# Nanobody variants against a DUF4148 domain-containing protein from Burkholderiales

Target sequence: MGVGVAHAQGVATPGVDQRQINQERRIEQGVASGQLTPREAARMQRQQNRVAAAEADAKADGRVTATERARLHAMQDRNSRRIHRQKHDRQRVR

Starting nanobody (VHH), numbered sequentially along the chain: QVQLVESGGGLAQAGGSLRLSCAASGRTSLIVTMAWFRQPPGKEREFVAAGDWNDGKTYYADSVKGRFTISRDNAKNTVYLQMNSLKPEDTAVYYCAARHLRPNTRPEVYRYWGQGTQVTVSS

Co-folded model of the target and the binder:
Amino acid sequence: MGVGVAHAQGVATPGVDQRQINQERRIEQGVASGQLTPREAARMQRQQNRVAAAEADAKADGRVTATERARLHAMQDRNSRRIHRQKHDRQRVR
Amino acid sequence: QVQLVESGGGLAQAGGSLRLSCAASGRTSLIVTMAWFRQPPGKEREFVAAGDWNDGKTYYADSVKGRFTISRDNAKNTVYLQMNSLKPEDTAVYYCAARHLRPNTRPEVYRYWGQGTQVTVSS
């Protein structure tokens, strides 16, 4: 019997992967609803691509440490806040 | 508020050809990507081909590259999938999909979907 579960947990980042899908959907919905312009959406897609690149770099040596997982989630947290802010900037009252 | 309607599915012999159409209606002006996915019997939906309307580039799954061609008619908001050299493994329900962002192979990130059209390829 292989140790596929250990390999999947040692290299896999399923939480990061699901958050990438979720944030793509949030950007998509923002364009559909008019909350985001195409230019704003393109900027947010570039930020999403930076997380994907950092994920690939973290996986390149065959394992992802707890510190690397936390850093990826922190990047996603910042991106999530930017998506939220951009979708609601025109509705804010100062 | 985009509707997609596929047509052109049916029965074909191995080695034959079919042409699928996907007509888009509604608020189509912000659509960037139109794509084809397929769901073979008993399998998950998989990427087939996509076109990016901003830069005109097309993308294909390895399994169909060289045999299938995606194209569009902007005057009619219609995308086509020309399927040549059909194989029994191409048998599937074919779906048209669209989104406001650049092409992606994950079905979960597409916002608009057609109802699907059956393609059956016999040996």

All structures and outcomes described here were computed predictions, and none was measured.

## 1. R27S

With R27S in place, the parent, here the starting nanobody, was predicted to be outperformed as a binder. Neither arginine nor serine at this CDR1 position made lasting contact with the target, so the contacts did not explain the gain. R27S was carried forward.

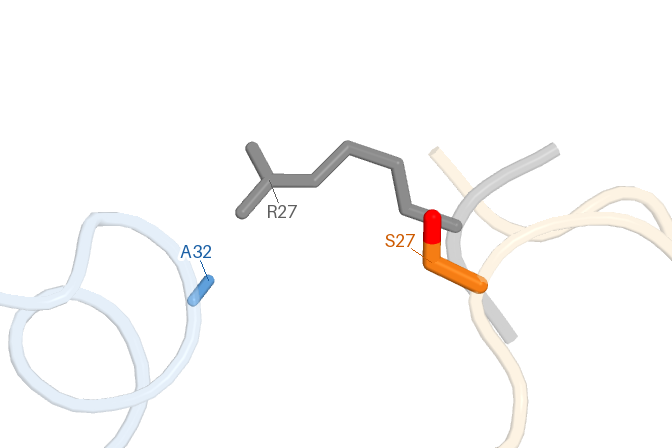
R27S near target A32, with the old side chain in gray, the new one in orange and the target in blue. These views use one predicted model apiece and draw its polar contacts as dashes; the text counts only contacts that most of the models share.

## 2. R102E

Given R102E, the variant was expected to surpass the parent in binding. In CDR3, R102 had rested against target Q45 and formed a hydrogen bond to it through its own backbone. E102 lost that bond but still touched Q45, and it added contact with target M1 and a hydrogen bond to target N49. A carboxylate is a good acceptor for an asparagine amide, which may account for the improvement.

Elsewhere, binder L30 met target V31 and binder L101 met target A41, while binder R111 moved off target E28. R102E was retained.

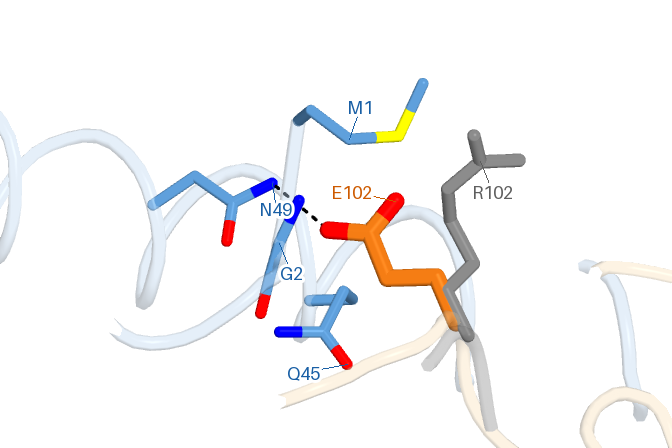
R102E with target M1, G2, Q45 and N49.

## 3. E102Y

As for E102Y, the nanobody ended up binding far worse in the prediction. Tyrosine stayed against target Q45 and restored the backbone hydrogen bond to it, but gave up target M1 and N49. Binder L101 also lost its backbone bond to target E28 and its contact with target A41, although binder R111 returned to E28. The ring apparently could not replace the bond to N49 and may have displaced the neighboring backbone. E102 was kept.

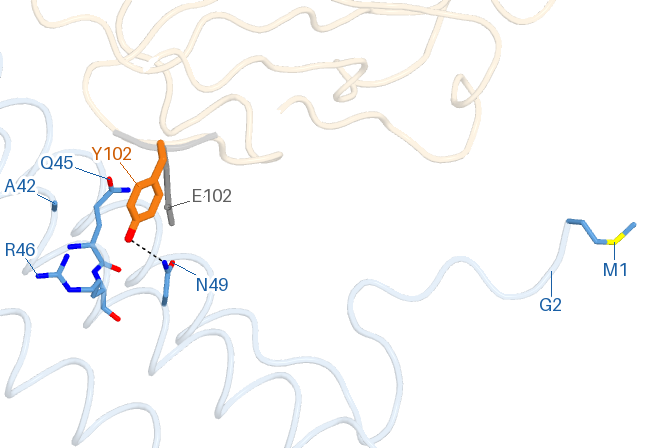
E102Y with target M1, G2, A42, Q45, R46 and N49.

## 4. L30F

Relative to the parent, L30F was predicted to be neutral for binding. Leucine and phenylalanine at this CDR1 position both lay against target V31 and P38. This nonpolar patch seemed to accept either side chain without rewarding the larger one. The parent was unchanged.

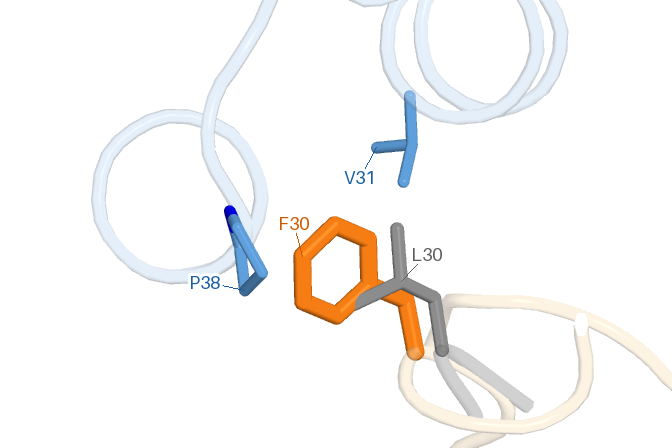
L30F beside target V31 and P38.

## 5. E108D

Variant E108D showed a large loss of predicted affinity. Like glutamate, aspartate at this CDR3 position touched target I21 and hydrogen-bonded to target R25 through its backbone, and binder R111 gained contact with target E28. The contacts therefore did not explain the loss, though the shorter side chain may have held its charge in a less favorable place. E108 was kept.

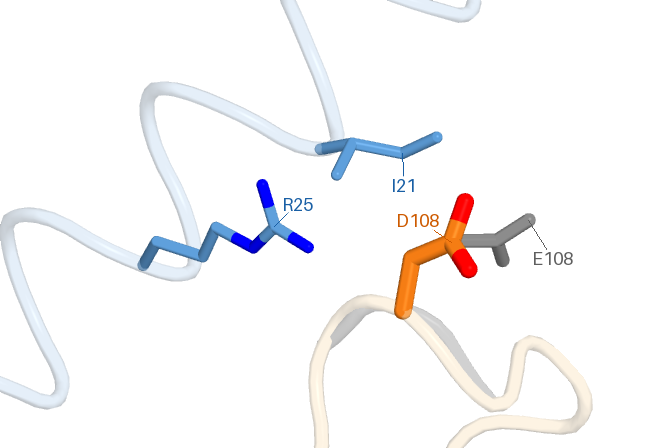
E108D with target I21 and R25.

## 6. H100K

H100K seemed to diminish predicted affinity sharply. In CDR3, H100 had nestled against target E28, V31 and A32, with its backbone hydrogen-bonded to E28. The lysine variant could not be placed reliably on the target. A flat, compact ring plausibly suited this partly nonpolar helix surface better than a flexible charged chain, despite the nearby glutamate. The mutation was discarded.

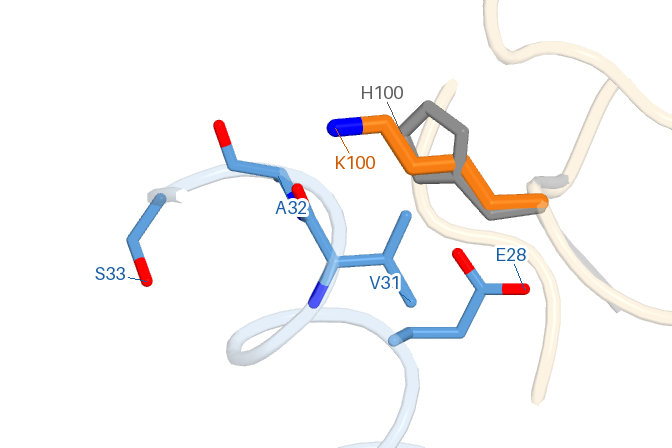
H100K laid onto the parent's pose, with target E28, V31, A32 and S33.

## 7. T105N

With T105N introduced, the parent was predicted to be matched as a binder. T105, in CDR3, had touched target V3 and hydrogen-bonded to the backbone of target G4, whereas asparagine made no persistent contact. These interactions near the start of the target chain thus appeared to contribute little. T105N was not carried forward.

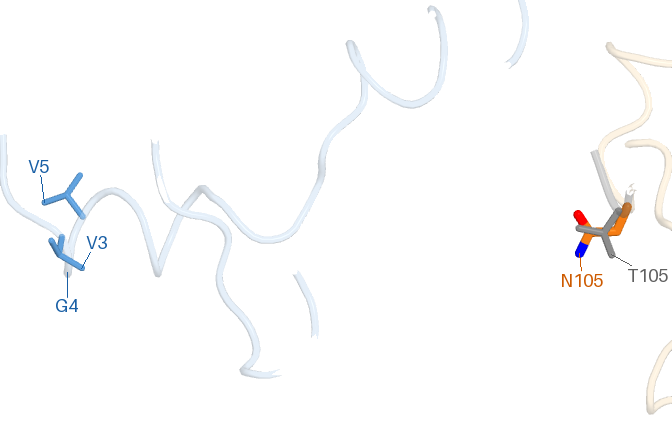
T105N near target V3, G4 and V5.

## 8. R106K

Given R106K, the variant was expected to roughly equal the parent in binding. Lysine preserved this CDR3 residue's contact with target I21 but not its salt bridge with target D17, and binder L30 lost contact with target V31. The salt bridge seemed dispensable, while the aliphatic stem of either side chain could cover I21. R106 remained.

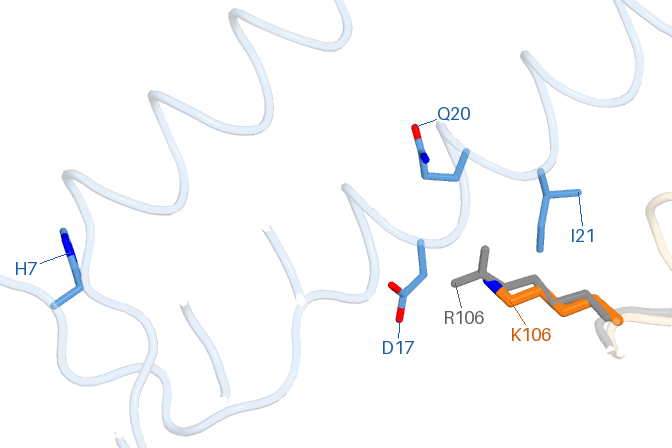
R106K with target H7, D17, Q20 and I21.

## 9. R99K/L101V/N104K

As for R99K/L101V/N104K, all in CDR3, the nanobody ended up binding better in the prediction. R99 had formed salt bridges with target E24 and E28, whereas K99 paired with E28 alone and still lay against it. V101 kept the backbone hydrogen bond to E28 and the contact with target Q45, but lost leucine's packing against target I27, E28 and A41. N104 had only grazed target G2 and E24, while the longer K104 formed a hydrogen bond to target N49.

The new bond may have helped, but this variant alone could not apportion the gain among the mutations. The triple mutant became the parent.

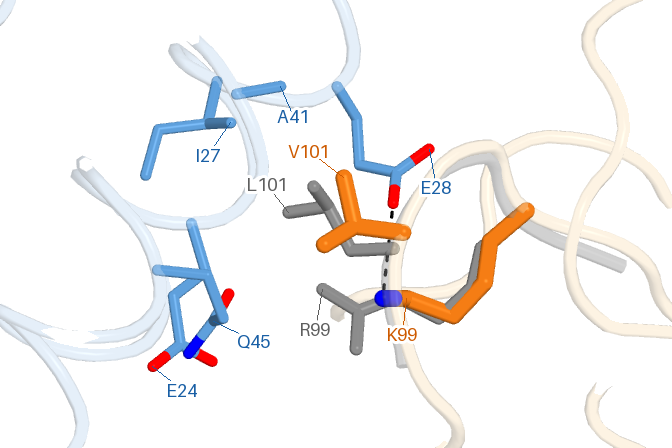
L101V and R99K with target E24, I27, E28, A41 and Q45.

## 10. K99Y

Relative to the new parent, K99Y was predicted to be highly detrimental to binding. K99 had lain against target E28 and formed a salt bridge with it, and the tyrosine variant had no dependable binding mode. Losing the positive charge, adding a rigid ring, or both probably made the residue a poor partner for this acidic site. K99 was kept.

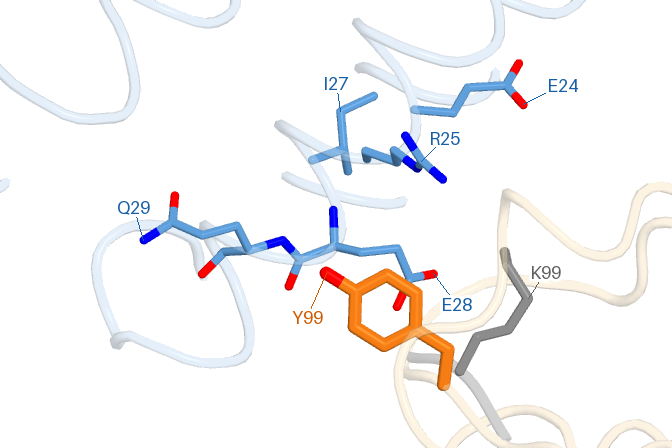
K99Y laid onto the parent's pose, with target E24, R25, I27, E28 and Q29.

## 11. K99R

Variant K99R showed a loss of predicted affinity. The restored arginine touched target E28 and formed a salt bridge with it just as lysine had, and binder V101 gained contact with target A41, so the contacts did not explain the decline. The reversion did isolate position 99: alongside V101 and K104, lysine was preferred, which suggested that side-chain shape mattered as well as charge. K99 was again kept.

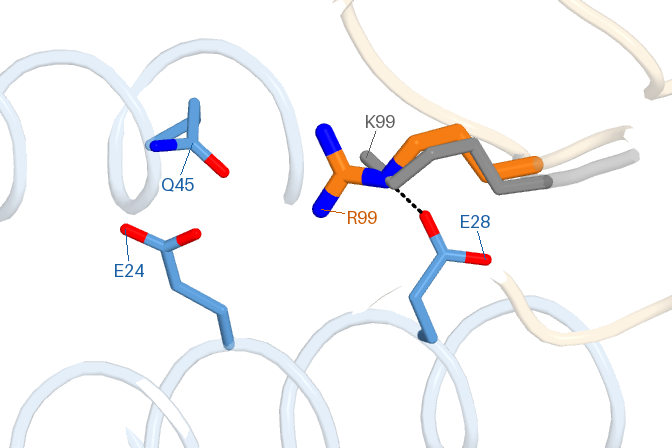
K99R with target E24, E28 and Q45.

## 12. H100P/E102W/R111L

H100P/E102W/R111L seemed to reduce predicted affinity greatly. In the parent's CDR3, H100 had bonded to target E28 and covered target V31 and A32, E102 had engaged target Q45 and N49, and R111 had lain against target Q29 and A32. No trustworthy complex was obtained for the variant. Proline lacks a backbone NH and constrains a loop, tryptophan replaces a carboxylate with a bulky ring, and leucine shortens the side chain and removes its charge. Any of these could have contributed, and none was carried forward.

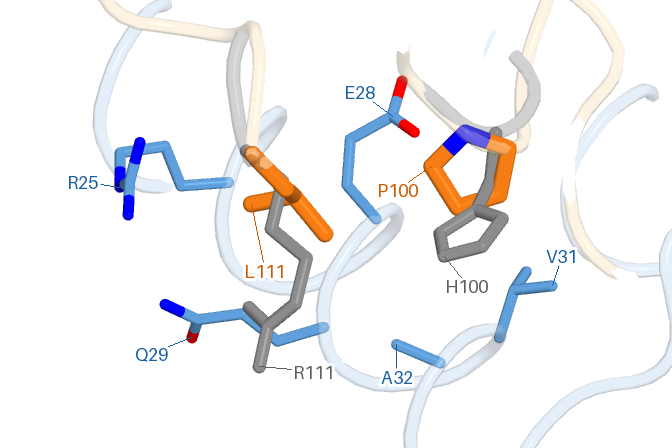
H100P and R111L with target R25, E28, Q29, V31 and A32.

## 13. L30H/H100S/R106F

With L30H/H100S/R106F in place, the parent was predicted to be by far the better binder. Binder L30 and H100 had both touched target V31, and binder R106 had contacted target D17 and I21. The variant's position on the target was uncertain. It had a more polar residue at 30, a much smaller one at 100 and no charge at 106. The loss was consistent with a need for the H100 ring but could not be assigned to any single mutation. The parent was retained.

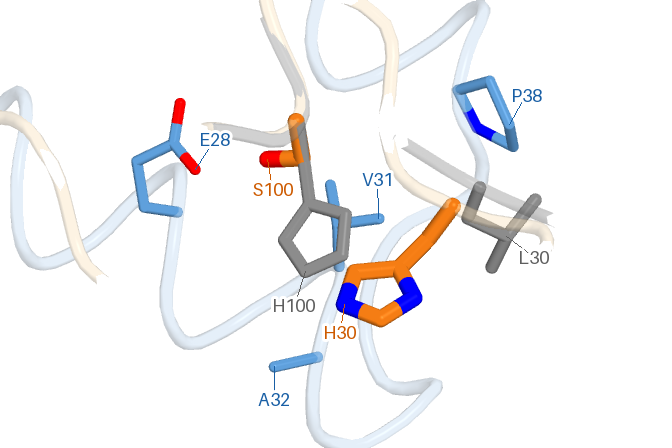
H100S and L30H laid onto the parent's pose, with target E28, V31, A32 and P38.

## 14. H100K

Given H100K, now in the parent carrying K99, V101 and K104, the variant was expected to fall far short of that parent in binding. As in variant 6, no reliable complex emerged once the histidine against target E28, V31 and A32 was replaced. The preference for histidine over lysine thus appeared to hold with either set of neighbors. H100 was kept.

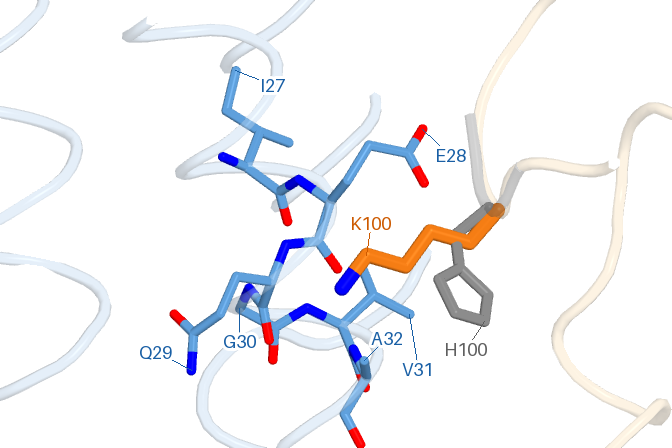
H100K laid onto the parent's pose, with target I27, E28, Q29, G30, V31 and A32.

## 15. E102T

As for E102T, the nanobody ended up with much weaker predicted binding. E102 had rested on target Q45 and hydrogen-bonded to target N49, while threonine only brushed Q45. Although polar, it was probably too short to reach N49. Arginine and tyrosine had also lacked this bond, suggesting that the position needed both reach and a well-placed acceptor. E102 stayed.

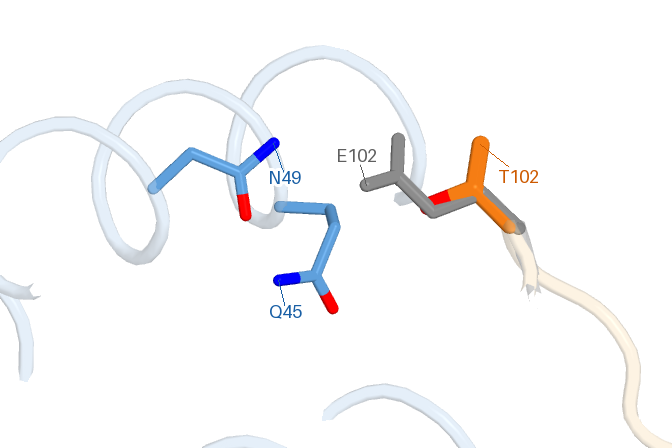
E102T with target Q45 and N49.

## 16. V101Y

Relative to the parent, V101Y was predicted to be strongly detrimental to binding. V101 had touched target Q45 while its backbone bonded to target E28, and the tyrosine variant could not be docked with confidence. Because leucine and valine had both been accommodated, the space between these helical target residues was probably too tight for a tyrosine ring. The mutation was discarded.

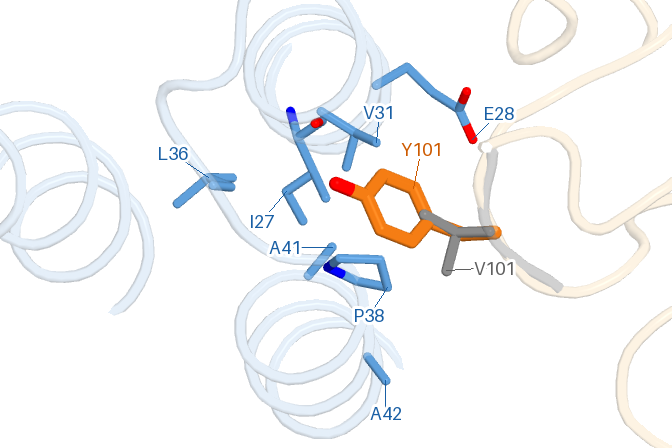
V101Y laid onto the parent's pose, with target I27, E28, V31, L36, P38, A41 and A42.

## Final design and the target's preferences

The best design was variant 9, which differed from the start by R27S/R99K/L101V/R102E/N104K. Its interface was modelled with confidence, and it was predicted to bind far better than the starting nanobody.

Final sequence: QVQLVESGGGLAQAGGSLRLSCAASGSTSLIVTMAWFRQPPGKEREFVAAGDWNDGKTYYADSVKGRFTISRDNAKNTVYLQMNSLKPEDTAVYYCAAKHVEPKTRPEVYRYWGQGTQVTVSS

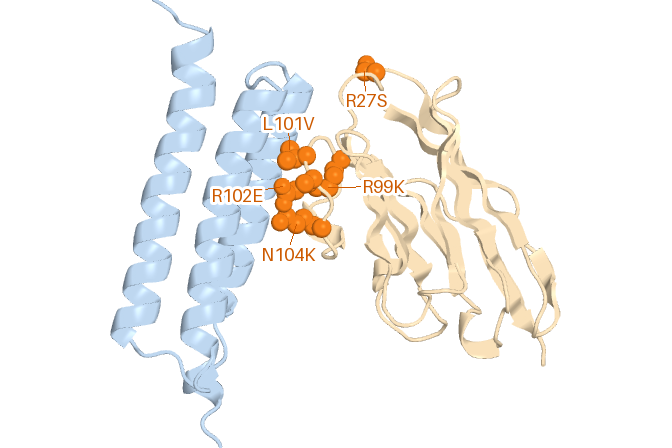
The final complex, with the target in pale blue, the nanobody in pale orange and the side chains that differ from the start as orange spheres.

The modelled interface was carried mainly by CDR3, with binder residues 99 to 101 converging on target E28. The predictions favored lysine at 99 for the salt bridge, histidine at 100 against target V31 and A32, and a modest aliphatic residue at 101, with the backbones of 100 and 101 bonded to E28. At 102 they favored glutamate, which reached target N49. Binder K104 also bonded to N49, but its contribution was never isolated.

Around target I21 and R25, the predictions strongly favored glutamate over aspartate at binder position 108. Binder V109, against target I21 and E24, and binder R111, against target Q29 and A32, completed the surface, though neither was varied alone. Other binder positions were more permissive, accepting leucine or phenylalanine at 30, threonine or asparagine at 105, and arginine or lysine at 106. Serine was preferred to arginine at 27 despite making no contact.

The predictions argued against tyrosine at 99, 101 or 102, against replacing H100, and against shortening either E102 or E108.